The target was a BON domain-containing protein from Planctomycetaceae.

Target sequence: MKLQNKPRIPLHSHSDLQLTSQIRRRLQSTGYAGLTSIWIEVHSGEVFLEGTVDSYFLKQMAQVRVLAMSDVRKVYNTIIVSSPGPCPK

Starting minibinder sequence: MSALLRRLRRRLRRHRSRRKAERAAEALAVLARFETPELEQMIREVLREIEREGGSDAVYDDVIDFLADLAHVYRRRAA

Folding the sequences together gives this model.
Amino acid sequence: MKLQNKPRIPLHSHSDLQLTSQIRRRLQSTGYAGLTSIWIEVHSGEVFLEGTVDSYFLKQMAQVRVLAMSDVRKVYNTIIVSSPGPCPK
Amino acid sequence: MSALLRRLRRRLRRHRSRRKAERAAEALAVLARFETPELEQMIREVLREIEREGGSDAVYDDVIDFLADLAHVYRRRAA
């Protein structure tokens, strides 16, 4: 038996869609409105985060909370921090 | 980095919930084993967030959850 059939890997599998929903729910549970508007794409367990948040902590929280999920292999975090002068109170 | 973790440990030890204070201590013990510039910067941002929010109970809860997730990520990489 020497023949091999290598099916094409779909761009968005069923497990990718399930993971996307789980990520959305996890970010919504934080209570930060800025994290609920983040765009999420998943391809074979690799997660892409895009959007705008108002602090570096929120950007890092989104990435780390997603990385902690067992089904996530890697996170590409392109979230923009758009806080106008948060350092001084 | 050990000075930053000691500062953060002191602030979180005073949390009203003993259970959450224990979670924080466990997470910080894991993170203390790793000495990377990326981790140091994350801890600096955590401390900055606590100061920006005036040390409210809500920010401490969020920080504890963040540290627990971060420790899980680092422990998994070491395994």
């Amino acid at each position: 038996m020497k023949l091999q059939n290598k099916p094409r890997i779909p761009l968005h599998s069923h497990s990718d869609l399930q993971l996307t929903s789980q990520i959305r729910r996890r970010l919504q549970s934080t209570g930060y409105a800025g994290l609920t508007s983040i765009w999420i794409e998943v391809h074979s367990g690799e997660v892409f985060l895009e959007g705008t948040v108002d602090s570096y902590f929120l950007k890092q929280m989104a990435q780390v909370r997603v990385l902690a999920m067992s089904d996530v292999r890697k996170v590409y975090n392109t979230i923009i921090v758009s806080s106008p002068g948060p350092c001084p109170k | 980095m050990s000075a930053l973790l000691r500062r953060l440990r002191r602030r979180l030890r005073r949390h009203r919930s003993r259970r959450k204070a224990e979670r924080a201590a466990e997470a910080l013990a894991v993170l203390a084993r790793f000495e990377t510039p990326e981790l140091e910067q994350m801890i600096r941002e955590v401390l900055r967030e606590i100061e920006r929010e005036g040390g409210s109970d809500a920010v401490y809860d969020d920080v504890i959850d963040f540290l627990a997730d971060l420790a899980h990520v680092y422990r998994r990489r070491a395994a």

All structures and outcomes here were computed, and none was confirmed by experiment.

## Variant 1: positions 52 and 66

The binder received glutamine in place of both Arg52 and Phe66. Arg52 had grazed the target's Ser55, while Phe66, on the binder's fourth helix, had rested against the target's Phe57, Gln60, Met61 and Val64.

The prediction flagged a large affinity loss against the starting design, which remained the running best. No reliable pose emerged, possibly because a polar amide suited that mostly hydrophobic patch poorly.

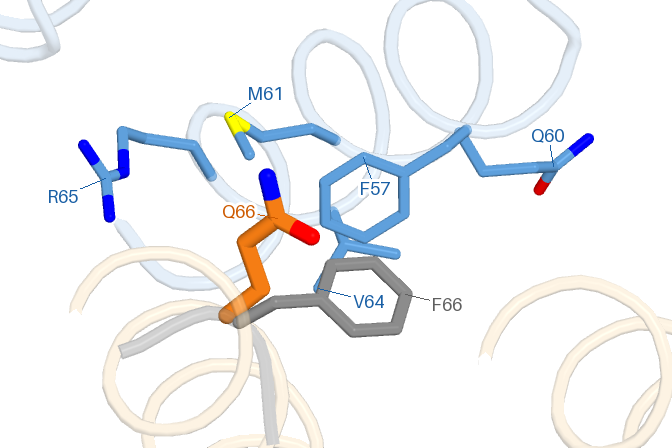
Gln66 overlaid on the earlier pose near target Phe57, Met61 and Val64, with the old side chain gray, the new one orange and target residues blue. Only one of the repeated predictions is pictured each time, with dashes for its possible hydrogen bonds; only those that persist from model to model count as bonds in the text.

## Variant 2: positions 62, 66 and 69

This variant put isoleucine in place of Asp62, glutamate in place of Phe66 and arginine in place of Asp69. Asp62 had hydrogen-bonded to the target's Tyr32, and Asp69 had formed salt bridges with its Arg26 and Arg65.

It was probably a much worse binder, and the model could not place it confidently. A charge on the hydrophobic patch, a lost hydrogen bond or arginine facing arginines could each have been responsible.

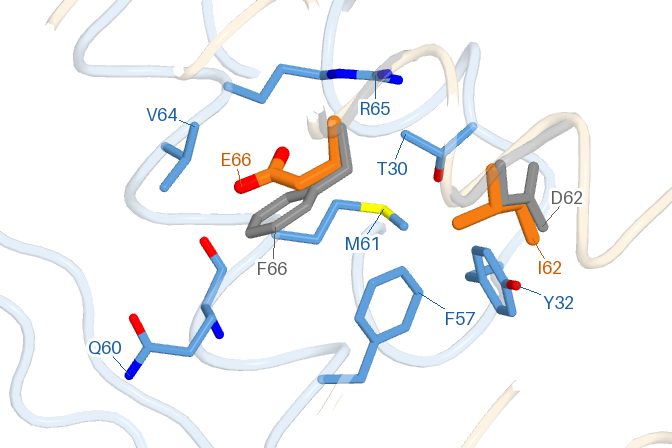
Glu66 and Ile62 overlaid on the earlier pose near target Tyr32, Phe57 and Met61.

## Variant 3: positions 45 and 49

The third helix took glutamine in place of Glu45 and aspartate in place of Glu49. The glutamates had lain against the target's Tyr56 and Phe57, respectively.

The edits were thought to leave the binder less able to bind. Gln45 shifted to the target's Phe57, Asp49 hardly reached that ring, and the binder's Phe66 lost the target's Gln60. Aspartate may have been too short.

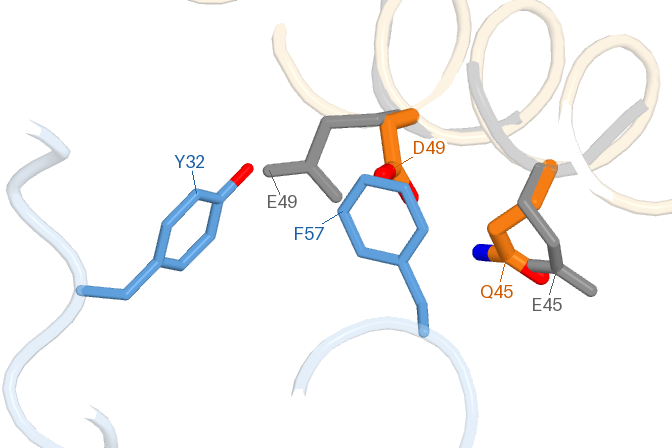
Asp49 and Gln45 near target Tyr32 and Phe57, with the old binder overlaid on the new pose.

## Variant 4: positions 52 and 53

Next came glutamine in place of Arg52, which had brushed the target's Ser55, and aspartate in place of Glu53, which had no lasting contact.

This binder was a comparable predicted hit to the running best and was not kept. Neither new residue engaged the target. The result suggested that the glutamine at 66 had caused the trouble in variant 1.

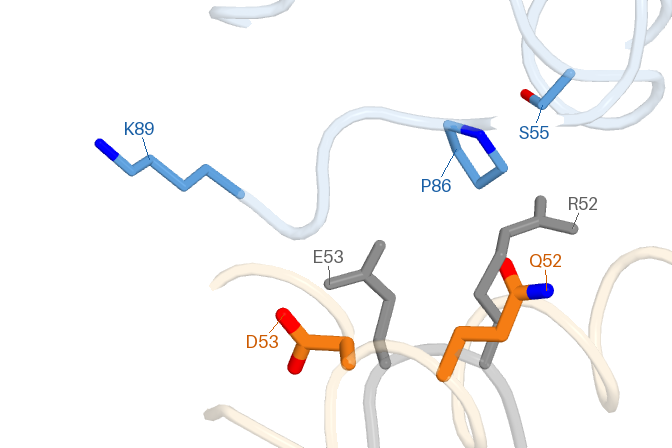
Gln52 and Asp53 near target Ser55, Pro86 and Lys89.

## Variant 5: positions 70 and 77

The edits were arginine in place of Leu70, which had leaned on the target's Val64, and serine in place of Arg77, which had skimmed its Leu67.

The model flagged a possible affinity loss. Arg70 still reached Val64, and Ser77 made no stable contact. A charged side chain was probably a poorer partner for valine than leucine had been.

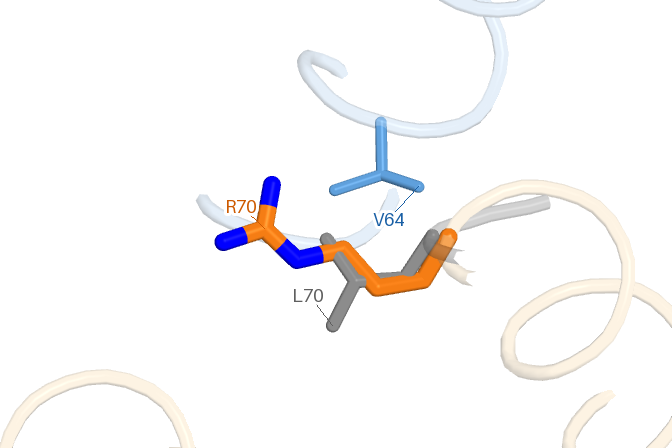
Arg70 beside target Val64.

## Variant 6: positions 42 and 45

The binder took histidine in place of Met42 and asparagine in place of Glu45. The old residues had packed against the target's Gln60 and Tyr56, respectively.

This was probably a better binder, and it became the running best. Both new side chains hydrogen-bonded to the target's Gln60, His42 added a backbone hydrogen bond to it, and the binder's Val63 reached the target's Phe57. Giving the glutamine's amide polar partners likely helped, though neither edit was tested alone.

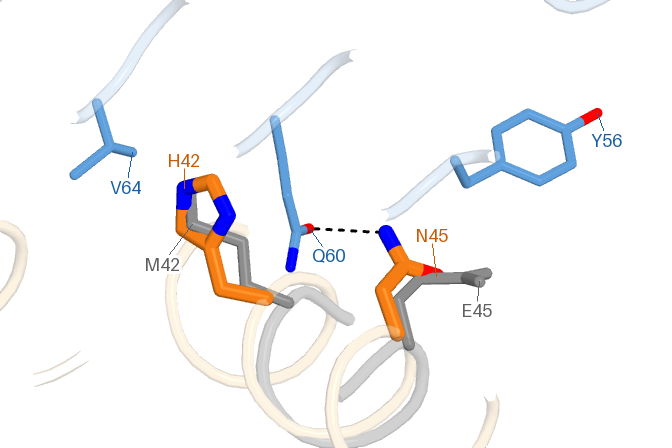
Asn45 and His42 near target Tyr56, Gln60 and Val64.

## Variant 7: positions 63 and 72

This variant carried glutamate in place of Val63, which had touched the target's Phe57, and tyrosine in place of His72, which had hydrogen-bonded to the backbone of its Ala68.

The pair was thought to leave the binder far less able to bind, and no dependable pose was found. Charge beside an aromatic ring or extra bulk at 72 might have been the cause.

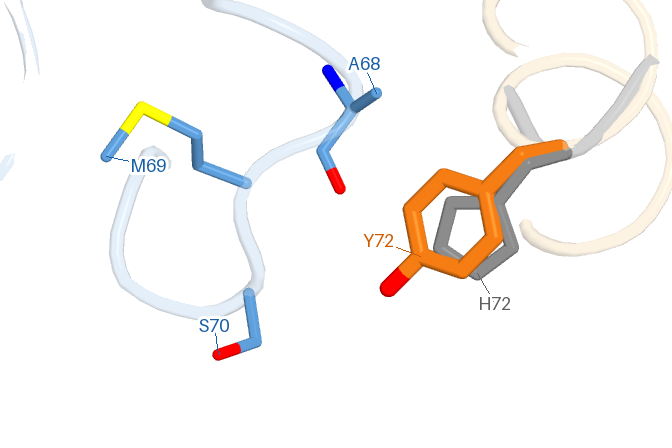
Tyr72 overlaid on the earlier pose near target Ala68, Met69 and Ser70.

## Variant 8: positions 49 and 62

The edits were isoleucine in place of Glu49 and glycine in place of Asp62. Both old residues had touched the target's Phe57, and Asp62 had also hydrogen-bonded to its Tyr32.

The result was a much weaker predicted hit than the running best. Ile49 kept its contact, but Gly62 only grazed the target, and the binder's His42 and Asn45 each lost a hydrogen bond to the target's Gln60. Glycine, which lacks a side chain and tends to loosen helices, was the likelier cause.

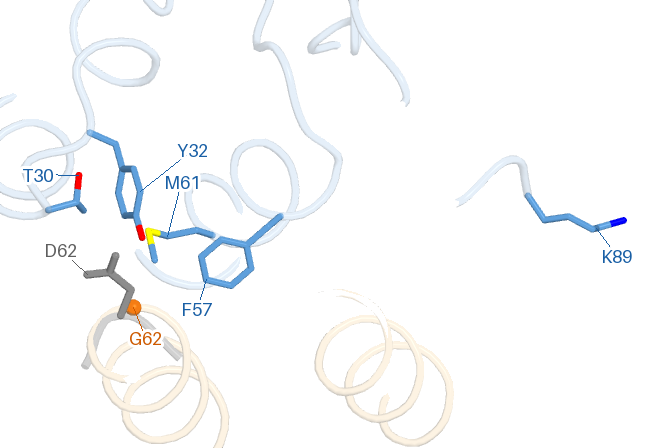
Gly62 near target Tyr32, Phe57 and Met61.

## Variant 9: positions 52 and 76

Here the binder had leucine in place of Arg52 and tyrosine in place of Arg76. In the running best, both arginines had hydrogen-bonded to the target's backbone, Arg52 at Gly85 and Arg76 at Leu67 and Met69.

The prediction flagged an affinity loss. Neither replacement held a contact. The binder's Arg77 bonded to the backbone of the target's Leu67 and Val72, which apparently did not make up the difference.

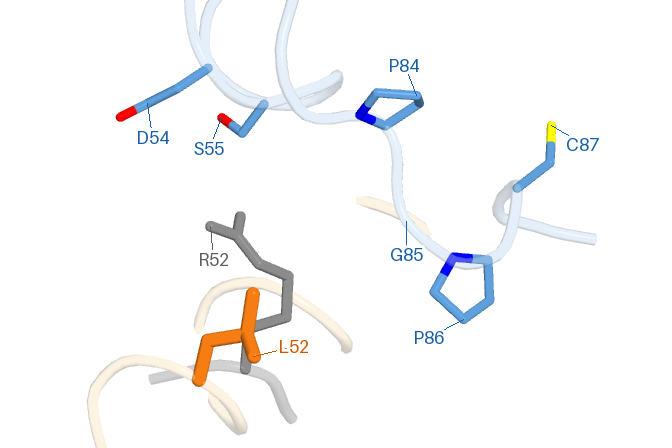
Leu52 near target Ser55, Gly85 and Pro86.

## Variant 10: positions 53 and 77

The edits were histidine in place of Glu53 and glutamate in place of Arg77. The old residues had only brushed the target's Cys87 and Leu67, respectively.

This was probably a neutral change for binding, and the running best stood. Neither new residue settled against the target, so these fringe positions seemed to contribute little.

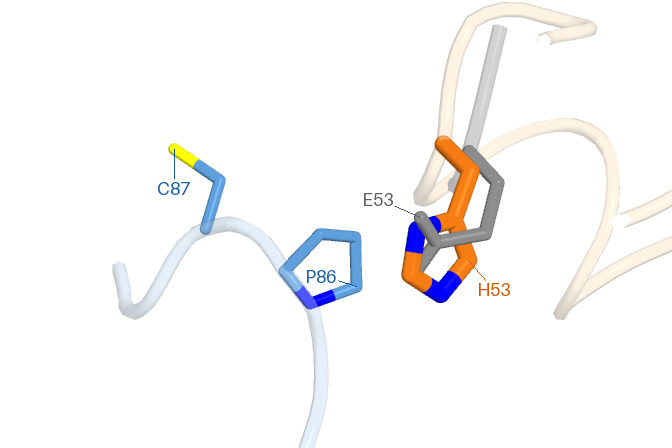
His53 near target Pro86 and Cys87.

## Variant 11: positions 66 and 76

The binder received methionine in place of Phe66, on the target's hydrophobic patch, and glycine in place of Arg76, which had bonded to the target's backbone.

The variant was thought to be less able to bind. Met66 kept the same neighbors, but Gly76 held nothing. The binder's Val46 also lost the target's Phe57, and its His72 lost the hydrogen bond to the target's Ala68. Removing the arginine was a plausible cause, although methionine may have contributed.

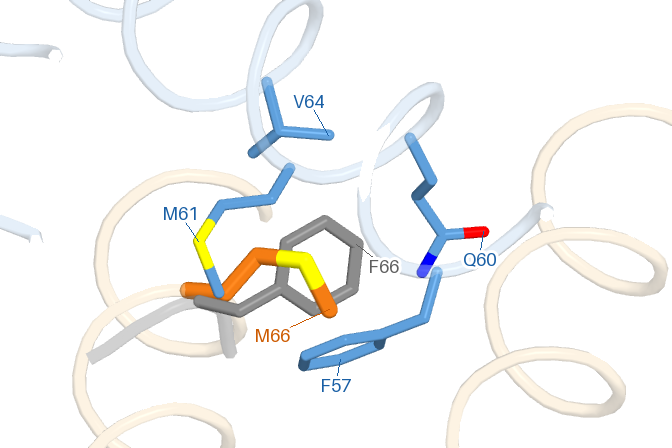
Met66 against target Phe57, Gln60, Met61 and Val64.

## Variant 12: positions 45, 69 and 76

This variant put arginine in place of Asn45, serine in place of Asp69 and glutamate in place of Arg76. The old residues had bonded, respectively, to the target's Gln60, Arg65 and backbone around Leu67.

It was a far weaker predicted hit, with no trustworthy pose. Disturbing several polar anchors together probably cost too much.

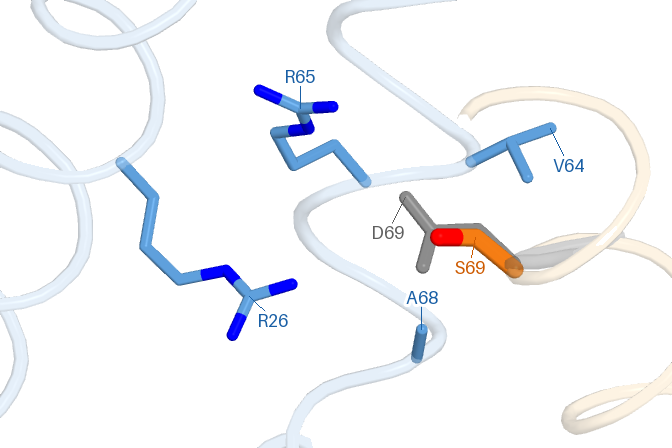
Ser69 overlaid on the earlier pose near target Arg26, Arg65 and Ala68.

## Variant 13: positions 52, 62 and 76

The edits were lysine in place of Arg52, phenylalanine in place of Asp62 and isoleucine in place of Arg76. Those residues had hydrogen-bonded to the target's Gly85, Tyr32, and Leu67 and Met69, respectively.

The model flagged a large affinity loss and could not settle on a pose. Neither phenylalanine nor isoleucine could form side-chain hydrogen bonds, which may have explained it.

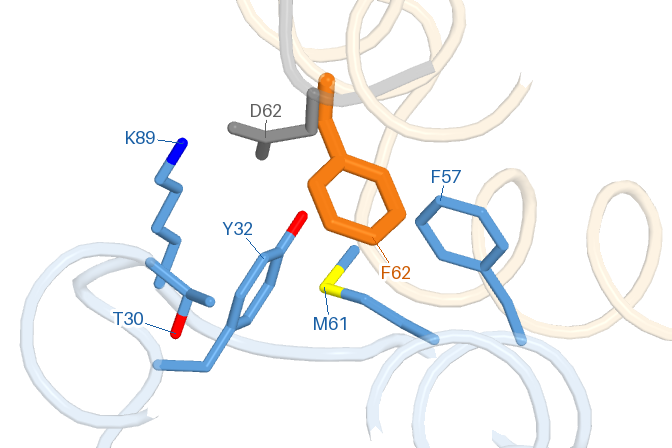
Phe62 overlaid on the earlier pose near target Tyr32, Phe57 and Met61.

## Variant 14: positions 46, 49 and 66

The binder took leucine in place of Val46, histidine in place of Glu49 and valine in place of Phe66. All three old residues had touched the target's Phe57.

This was probably a better binder, and it became the running best. The new residues kept those contacts, and Leu46 also reached the target's Gln60. The binder's Asp62 gained the target's Met61, while its Val63 lost Phe57. A larger residue at 46 and a smaller one at 66 may have fitted together more snugly, but no edit could be credited alone.

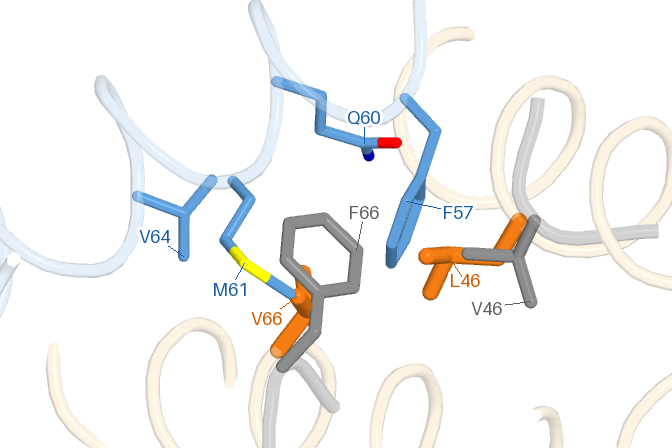
Val66 and Leu46 against target Phe57, Gln60, Met61 and Val64.

## Variant 15: positions 72 and 73

This variant had isoleucine in place of both His72 and Val73. His72 had bonded to the backbone of the target's Ala68, and Val73 had lain against its Leu67 and Ala68.

The edits were thought to leave the binder better able to bind, and both were carried forward. Ile72 scarcely touched the target, but Ile73 extended to its Val64. The binder's Arg76 traded a backbone bond at the target's Met69 for one at Ala68. Fuller hydrophobic coverage likely helped.

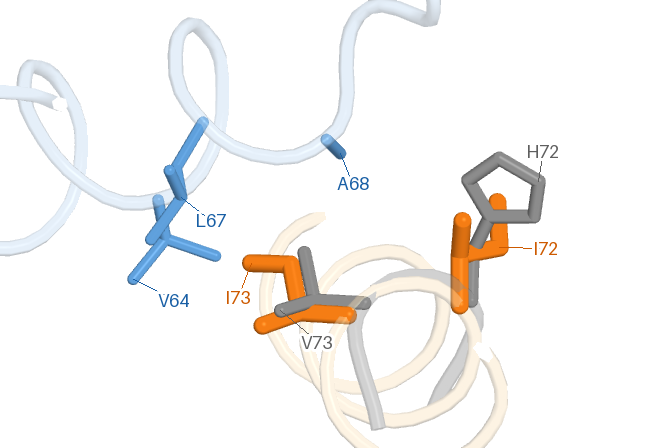
Ile73 and Ile72 near target Val64, Leu67 and Ala68.

## Variant 16: positions 49 and 73

The edits were lysine in place of His49, which had rested on the target's Phe57, and alanine in place of Ile73, which had spanned its Val64, Leu67 and Ala68.

This binder was a much weaker predicted hit than the running best. Lys49 still met Phe57, but Ala73 reached only Leu67. Alanine was probably too small to cover that surface.

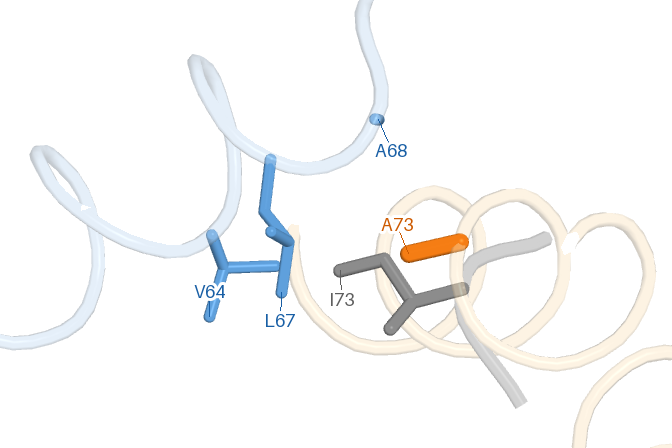
Ala73 near target Val64, Leu67 and Ala68.

## Variant 17: positions 69 and 76

The binder received tyrosine in place of Asp69, which had paired with the target's Arg26 and Arg65, and lysine in place of Arg76, which had bonded to the backbone of its Leu67 and Ala68.

The prediction flagged a large affinity loss. Tyr69 touched the target's Met61, Val64, Arg65 and Ala68 and hydrogen-bonded to Arg65, yet the salt bridges were gone. Lys76 bonded only to Leu67. Broader packing apparently could not replace the lost polar pairings.

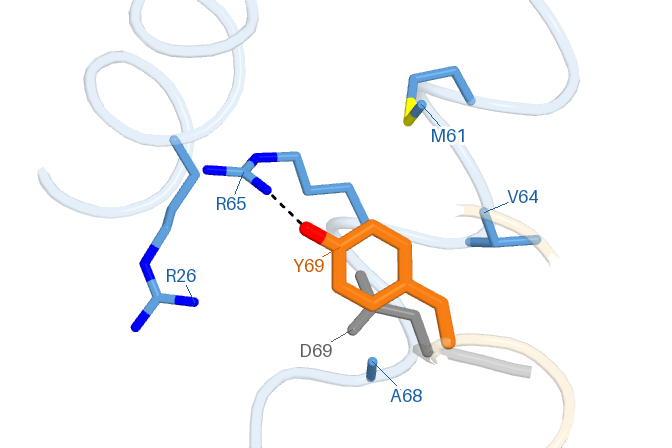
Tyr69 near target Arg26, Met61, Val64, Arg65 and Ala68.

## What the target wanted

The best design was variant 15, which also carried the edits of variants 6 and 14. It had a confidently modelled interface and was predicted to bind far better than the start.

Final sequence: MSALLRRLRRRLRRHRSRRKAERAAEALAVLARFETPELEQHIRNLLRHIEREGGSDAVYDDVIDVLADLAIIYRRRAA

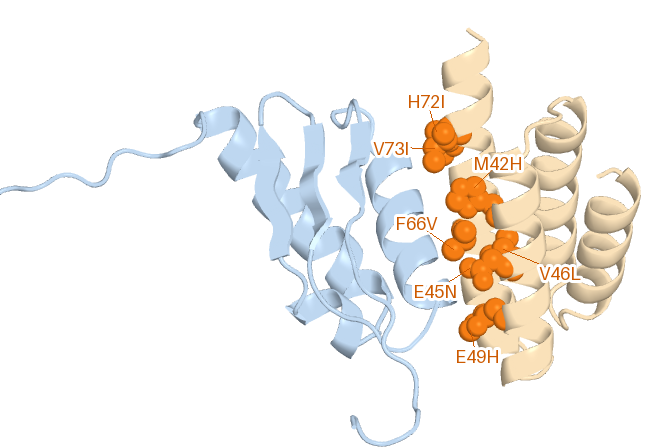
The final complex, with the target pale blue, the binder pale orange and side chains that differ from the start as orange spheres.

The predictions favored hydrophobic binder residues, Leu46, Val66, Leu70 and Ile73, across the target's Phe57, Met61, Val64, Leu67 and Ala68, with His49 also against Phe57. Around them, they favored matched polar partners: His42 and Asn45 for the target's Gln60, Asp62 for its Tyr32, Asp69 for its Arg26 and Arg65, and Arg76 for its backbone at Leu67 and Ala68.

They disfavored polar or charged side chains at binder positions 66 and 70, and a small one at 73. Every variant that replaced Asp62, Asp69 or Arg76 was predicted to bind worse, though each carried other edits too. Binder positions 53 and 77 appeared tolerant of change.